# A minibinder against a SAM-dependent methyltransferase from Bacilli

Target sequence: EEGEVIALIKPQFEAGREAVGKNGIVRDAQTHQKILEDILSFAAQGGYDVLEVSYSPITGGEGNIEFLAHLRKVPESGTINSAINMAEVVSNAHEQFDHK

Starting binder: EYFNIEAEEDGRRYSRREPKNAEGLQELMRRVLRVLERIIGRRAVRSARMIVVVIEKSGRVVAFVIDENGNVRRFELSFRELFRQ

This is the structural model for those sequences.
């Protein structure tokens, strides 16, 4: 029987170097959202239900915003919980970790 | 619903529940990262490509650290280390 999974998603390692360091809150948020959607869709196709998404309470080494996903293994393709609002998760992360 | 984290260490049993919501995810990952930093150092944790935490049905907590090169290290985390104040 399978346990519950919590994955720490580090966008800077998923987006490639050209996307890192861009200065534009709206663009950075769109990049975060796209990465989340892509990774979570991949997990669902790989047989995991995506139950919850949140931002990480700790940023990465350069202050990069990171995210958490609660996953559960299922026998076939999983689904992403429709109650998850990825734009809101990204927006909340930026509110929490805005500098200045 | 709750994550049930359980262990038997030095002949003593330990139990802890964490809610299956955003706050519980954050609390568990915060504790896991703290323990991992003590084991492999802050730099290694921050440079890892991905960190995956499995809470097994037994209640055991296992962390997998995937480094920049894709190498995977497995850590079975002590209940007492996770929930030390």

All structures and outcomes here were computed rather than measured, with each effect obtained by comparing predicted interfaces.

## The binder's first and third strands

The first mutant changed F to N at position 3, in the binder's first strand, and was predicted to diminish binding. F3 had rested against target E4, I6 and H70, whereas the small, polar N3 found no lasting partner. Binder K20 also lost its salt bridge to target E4 and its contact with H70, suggesting that the ring supported the neighboring loop. The starting sequence remained the working design.

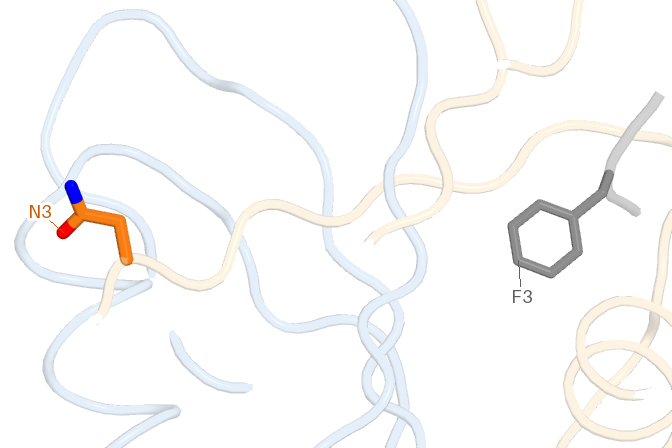
F to N at position 3, with the old binder overlaid on the new pose and no target residue near enough to draw; close-ups show old side chains in gray, new ones in orange and target residues in blue. These views use one predicted model apiece and draw its polar contacts as dashes; the text goes by what most predictions agree on, which may be fewer bonds.

With F to M at position 3 and I to V at position 51, in the third strand, predicted affinity fell sharply. V51 preserved the backbone hydrogen bond and packing with target L8. M3, although hydrophobic, lost the ring's contacts, and binder K20 again let go of target E4 and H70. Position 3 was thus the likelier cause, though the substitutions were not separated.

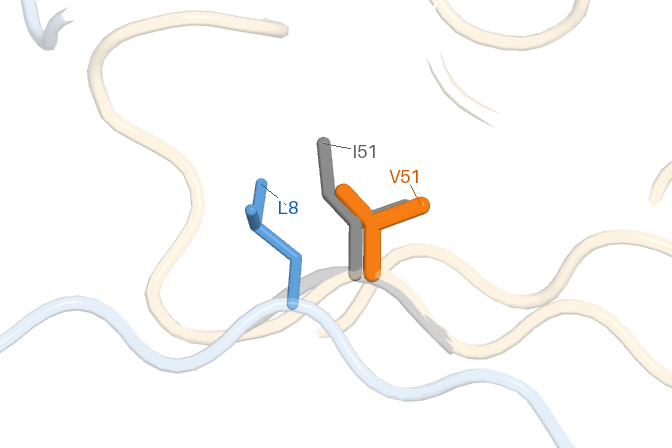
I to V at position 51, with target L8.

Three substitutions in the third strand, I to L at position 51, V to P at position 53 and I to V at position 55, were predicted to diminish binding greatly. This strand paired with target L8, I6 and E4 through backbone hydrogen bonds, and the pairing persisted in the model. However, the shorter V55 no longer reached target I6, and binder F3 and K20 lost packing against E4. P53 touched I6, but proline lacks an amide hydrogen and may have strained the strand.

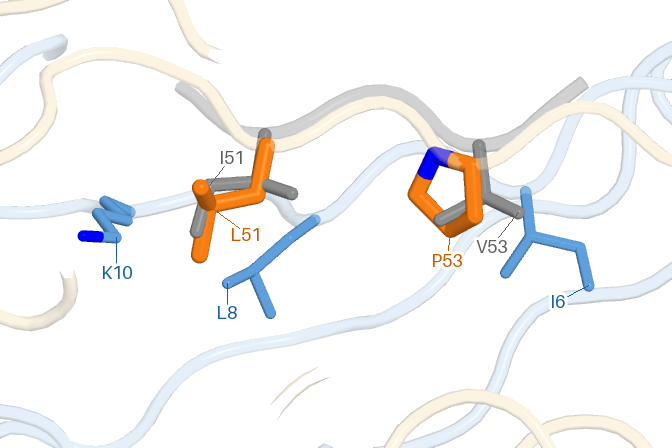
I to L at position 51 and V to P at position 53, with target I6, L8 and K10.

## The helices and the flanking loops

Changing R to G at position 46, in the binder's second helix, left predicted affinity about the same. Contact with target G61 disappeared, but the hydrogen bond to target K10 survived because it used the binder's backbone. The arginine side chain seemed to add little.

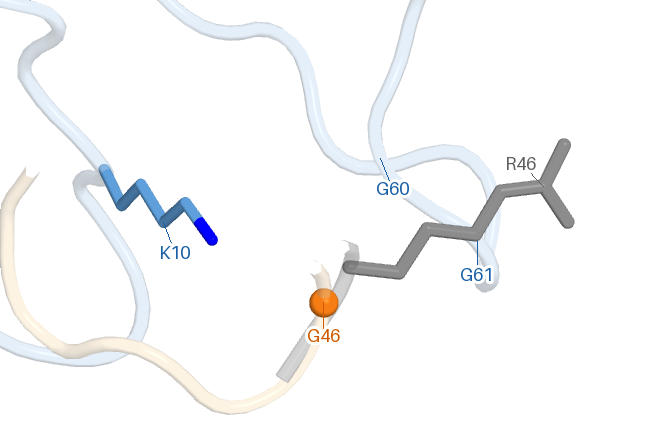
R to G at position 46, with target K10, G60 and G61.

The next mutant combined K to M at loop position 20, Q to M at position 26 in the first helix, and I to G at position 55. Predicted affinity fell steeply, and the binder could not be placed reliably, so its new contacts were unknown. The original residues had supplied, respectively, a salt bridge to target E4, hydrogen bonds to S54 and Y55, and packing against I6. Glycine favors strands poorly and offers no side chain to bury, making G55 a plausible culprit.

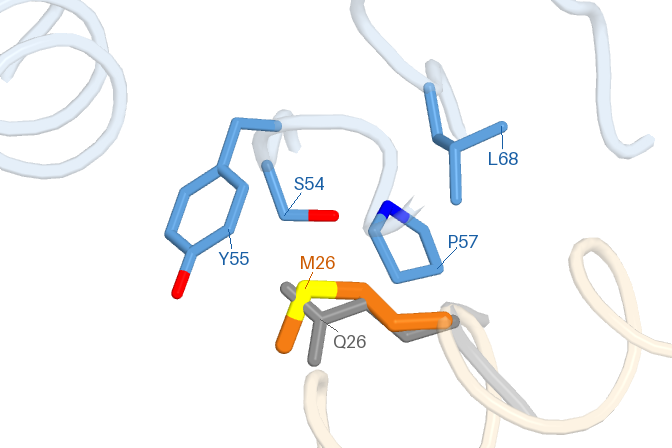
Q to M at position 26, with target S54, Y55, P57 and L68.

K to R at position 20, together with M to K at position 29 in the first helix, was also predicted to diminish binding severely. Again no trustworthy arrangement emerged. Arginine retained the charge at position 20, but K29 introduced a charge where methionine had lain against target I6, L8 and L68. The cost of burying it on that hydrophobic patch probably mattered more.

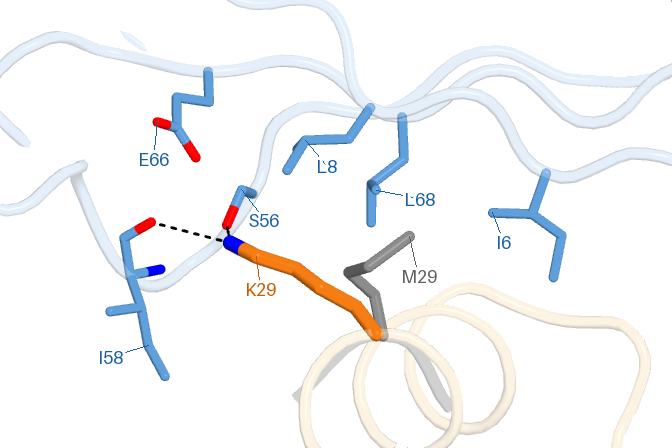
M to K at position 29, with target I6, L8, S56, I58, E66 and L68.

Predicted affinity fell far below that of the working design with F to Q at position 3 and K to R at position 57, in the loop after the third strand. R57 only grazed target E2, against which lysine had packed. Q3 made no persistent contact, and binder K20 detached from target E4 and H70, as it had whenever the ring was removed.

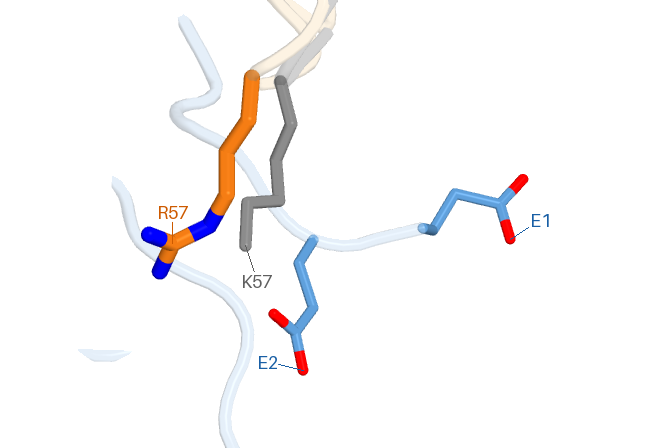
K to R at position 57, with target E1 and E2.

On its own, Q to M at position 26 had no clear effect on predicted binding. Glutamine had hydrogen-bonded to target S54 and the backbone of Y55, while methionine lay against Y55, P57 and L68. Nonpolar contact apparently compensated for the lost bonds, so this substitution alone was unlikely to explain the earlier triple mutant.

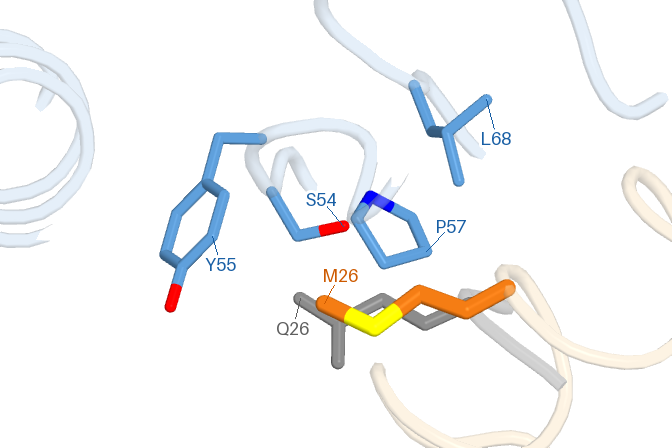
Q to M at position 26, with target S54, Y55, P57 and L68.

Predicted affinity also held steady for K to N at position 20. Asparagine kept contact with target H70, giving up both the salt bridge to E4 and an unfavorable approach to the positive R72. Attraction and repulsion may have roughly cancelled for lysine.

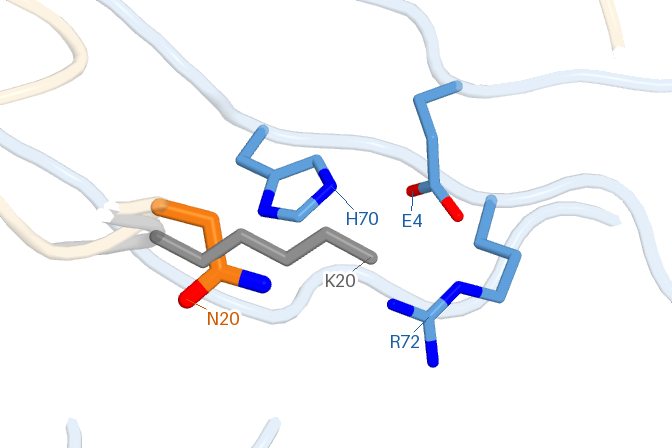
K to N at position 20, with target E4, H70 and R72.

R to K at position 30, in the first helix, made little difference to predicted binding. Arginine had leaned on target P57, whereas lysine merely brushed P57 and I58. Firm packing here appeared dispensable.

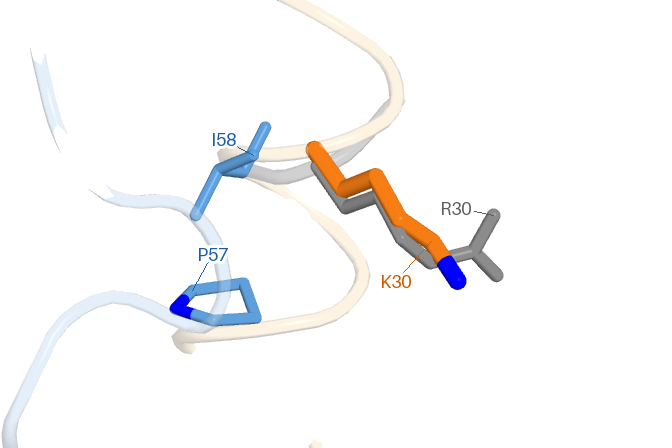
R to K at position 30, with target P57 and I58.

A mutant with R to W at position 46 likewise left predicted affinity essentially unchanged. Tryptophan reproduced the backbone bond to target K10 and the contact with G61, but its bulk found no further partner. The working design was still the starting sequence.

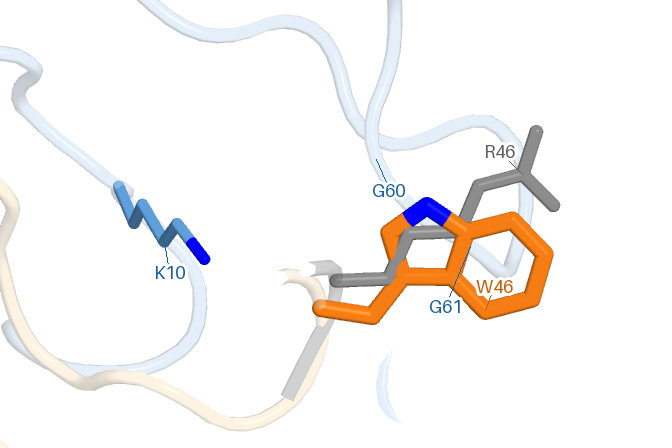
R to W at position 46, with target K10, G60 and G61.

## Around target E2, E4 and H70

F to Y at position 3, L to T at position 25 in the first helix, and F to K at position 64 in the fourth strand were together predicted to boost binding. Tyrosine maintained the aromatic contacts with target E4, I6 and H70. T25 still touched target I6 but exchanged E52 and H70 for L68, while position 64 had no stable target contact before or after.

Elsewhere, binder K57 gained a salt bridge to target E2, R30 reached target I58, and Q26 traded its bond to target S54 for contact with L68. The gain could not be assigned to one substitution, and all three entered the working design.

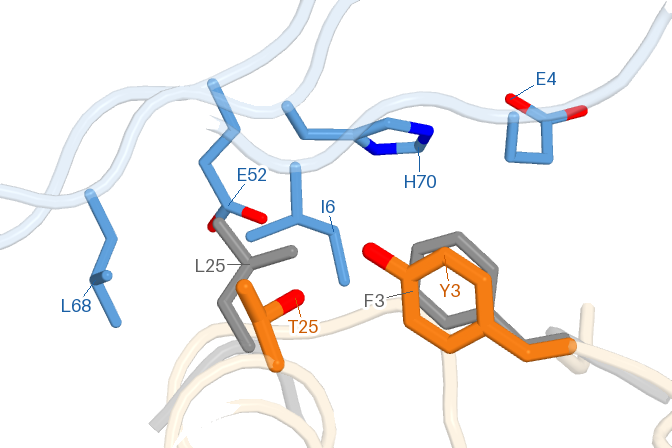
F to Y at position 3 and L to T at position 25, with target E4, I6, E52, L68 and H70.

Predicted affinity fell with three loop substitutions: A to H at position 48, K to D at position 57 and E to P at position 68. H48 kept its backbone bond to target K10, but binder R46 lost its own. D57 forfeited the packing and salt bridge with target E2 and placed an acid near that acid, while P68 largely withdrew from target F13. Any of these changes could have contributed, and none was kept.

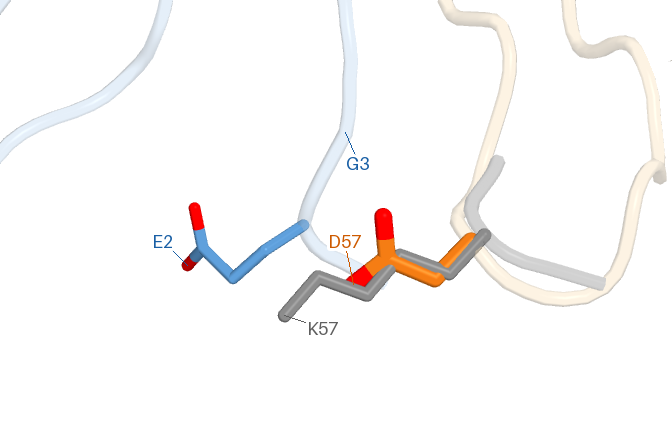
K to D at position 57, with target E2 and G3.

K to M at position 20, now made alone, was predicted to boost binding and joined the working design. Methionine gave up the salt bridge but still lay against target E4 and H70, without bringing a positive charge near R72. Asparagine had also removed the charge, in the earlier background, but had not packed against E4. The benefit therefore probably came from combining neutrality with a long nonpolar side chain.

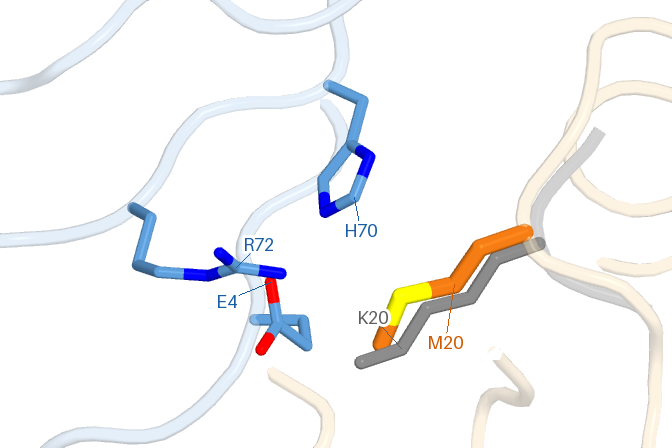
K to M at position 20, with target E4, H70 and R72.

L to I at position 28 in the first helix, paired with E to R at position 56 in the third strand, left predicted affinity much as it was. Isoleucine retained contact with target I6, and position 56 only skimmed the target with either charge. Binder I55 slipped off target I6 and R30 moved from target P57 to I58, without evident net cost. The pair was not adopted.

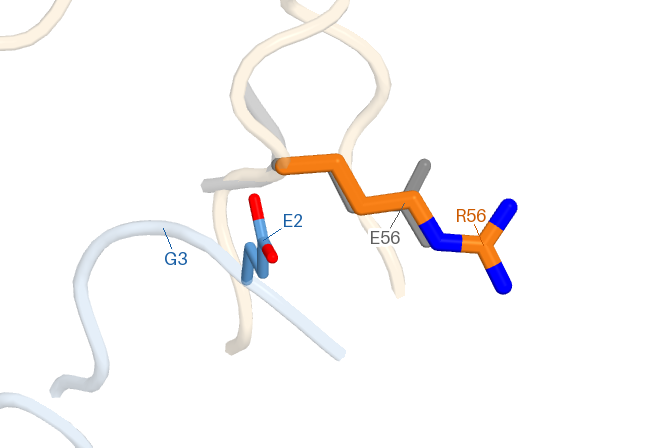
E to R at position 56, with target E2 and G3.

## The rim at target S54, K10 and E14

Predicted affinity rose with A to R at position 22, in the first helix, and A to V at position 48. The long arginine settled against target S54, which alanine had scarcely reached. V48 simply kept the backbone bond to target K10. The added contact pointed to R22, although valine might have steadied its loop, and both substitutions were carried forward.

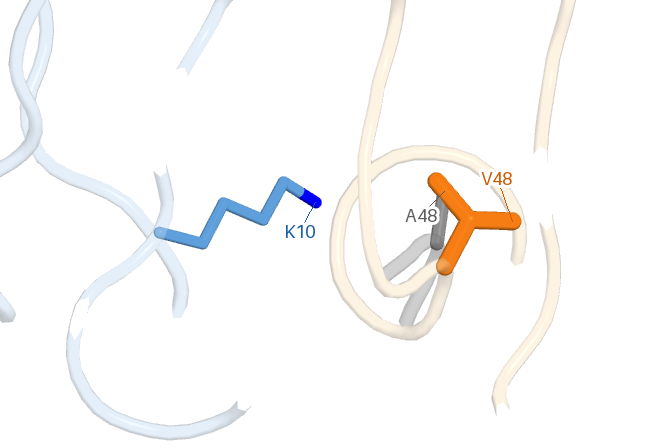
A to V at position 48, with target K10.

M to R at position 50, in the third strand, brought no appreciable change in predicted binding and was not retained. Methionine had only grazed target L8 and E14, whereas arginine formed a salt bridge with E14. The cost of taking water away from both charges may have offset their attraction.

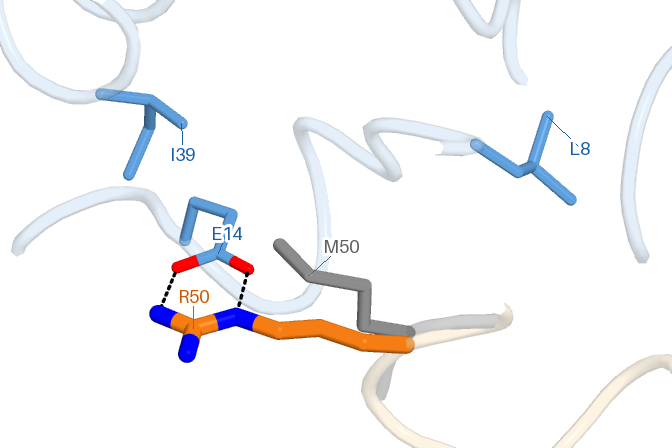
M to R at position 50, with target L8, E14 and I39.

R to D at position 46 was also neutral for predicted affinity, leaving the working design as it stood. Aspartate kept the backbone bond to target K10 and touched G61. As with glycine and tryptophan, side-chain identity seemed to matter little.

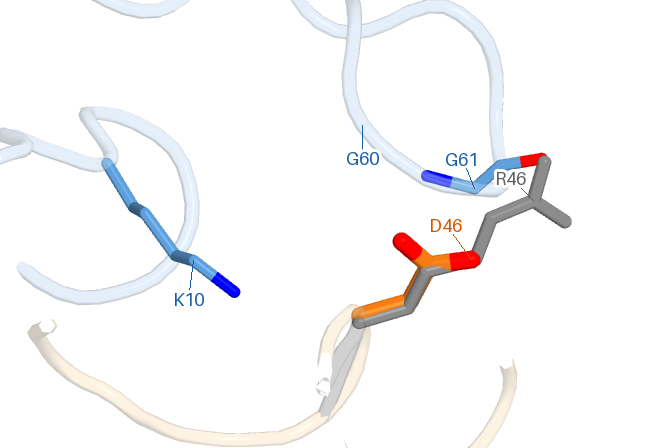
R to D at position 46, with target K10, G60 and G61.

## The assembled interface

The best design carried Y3, M20, R22, T25, V48 and K64. Its interface was modelled with confidence, and its predicted affinity was far above that of the starting binder.

Final binder: EYYNIEAEEDGRRYSRREPMNREGTQELMRRVLRVLERIIGRRAVRSVRMIVVVIEKSGRVVAKVIDENGNVRRFELSFRELFRQ

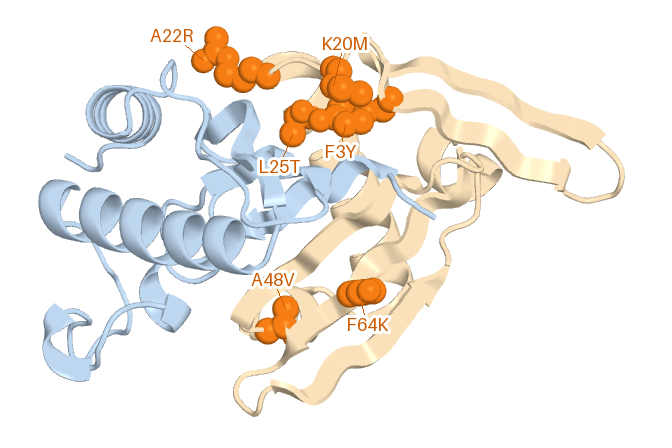
The whole final complex, with the target in pale blue, the binder in pale orange and side chains that differ from the start as orange spheres.

The predictions favored a binder that paired its strand with target E4, I6 and L8 through positions 55, 53 and 51, and covered target I6, L8 and L68 with hydrophobic side chains. Branched residues served in the strand, and L28, M29 and L33 in the helix, alongside T25. Beside target E4 and H70, the models preferred an aromatic ring at binder position 3 and a long, uncharged side chain at position 20.

At the rim, binder positions 45, 46 and 48 held target K10 through backbone bonds, and R49 and E68 lay against target F13. Positions 26, 46 and 50 tolerated quite different chemistry. R22 near target S54 and K57 near target E2 accompanied predicted gains, though neither was tested alone.

The predictions argued against losing the ring at position 3. Less directly, since the evidence came from combined substitutions, they disfavored proline or glycine in the paired strand, a charge at position 29, and an acid facing target E2.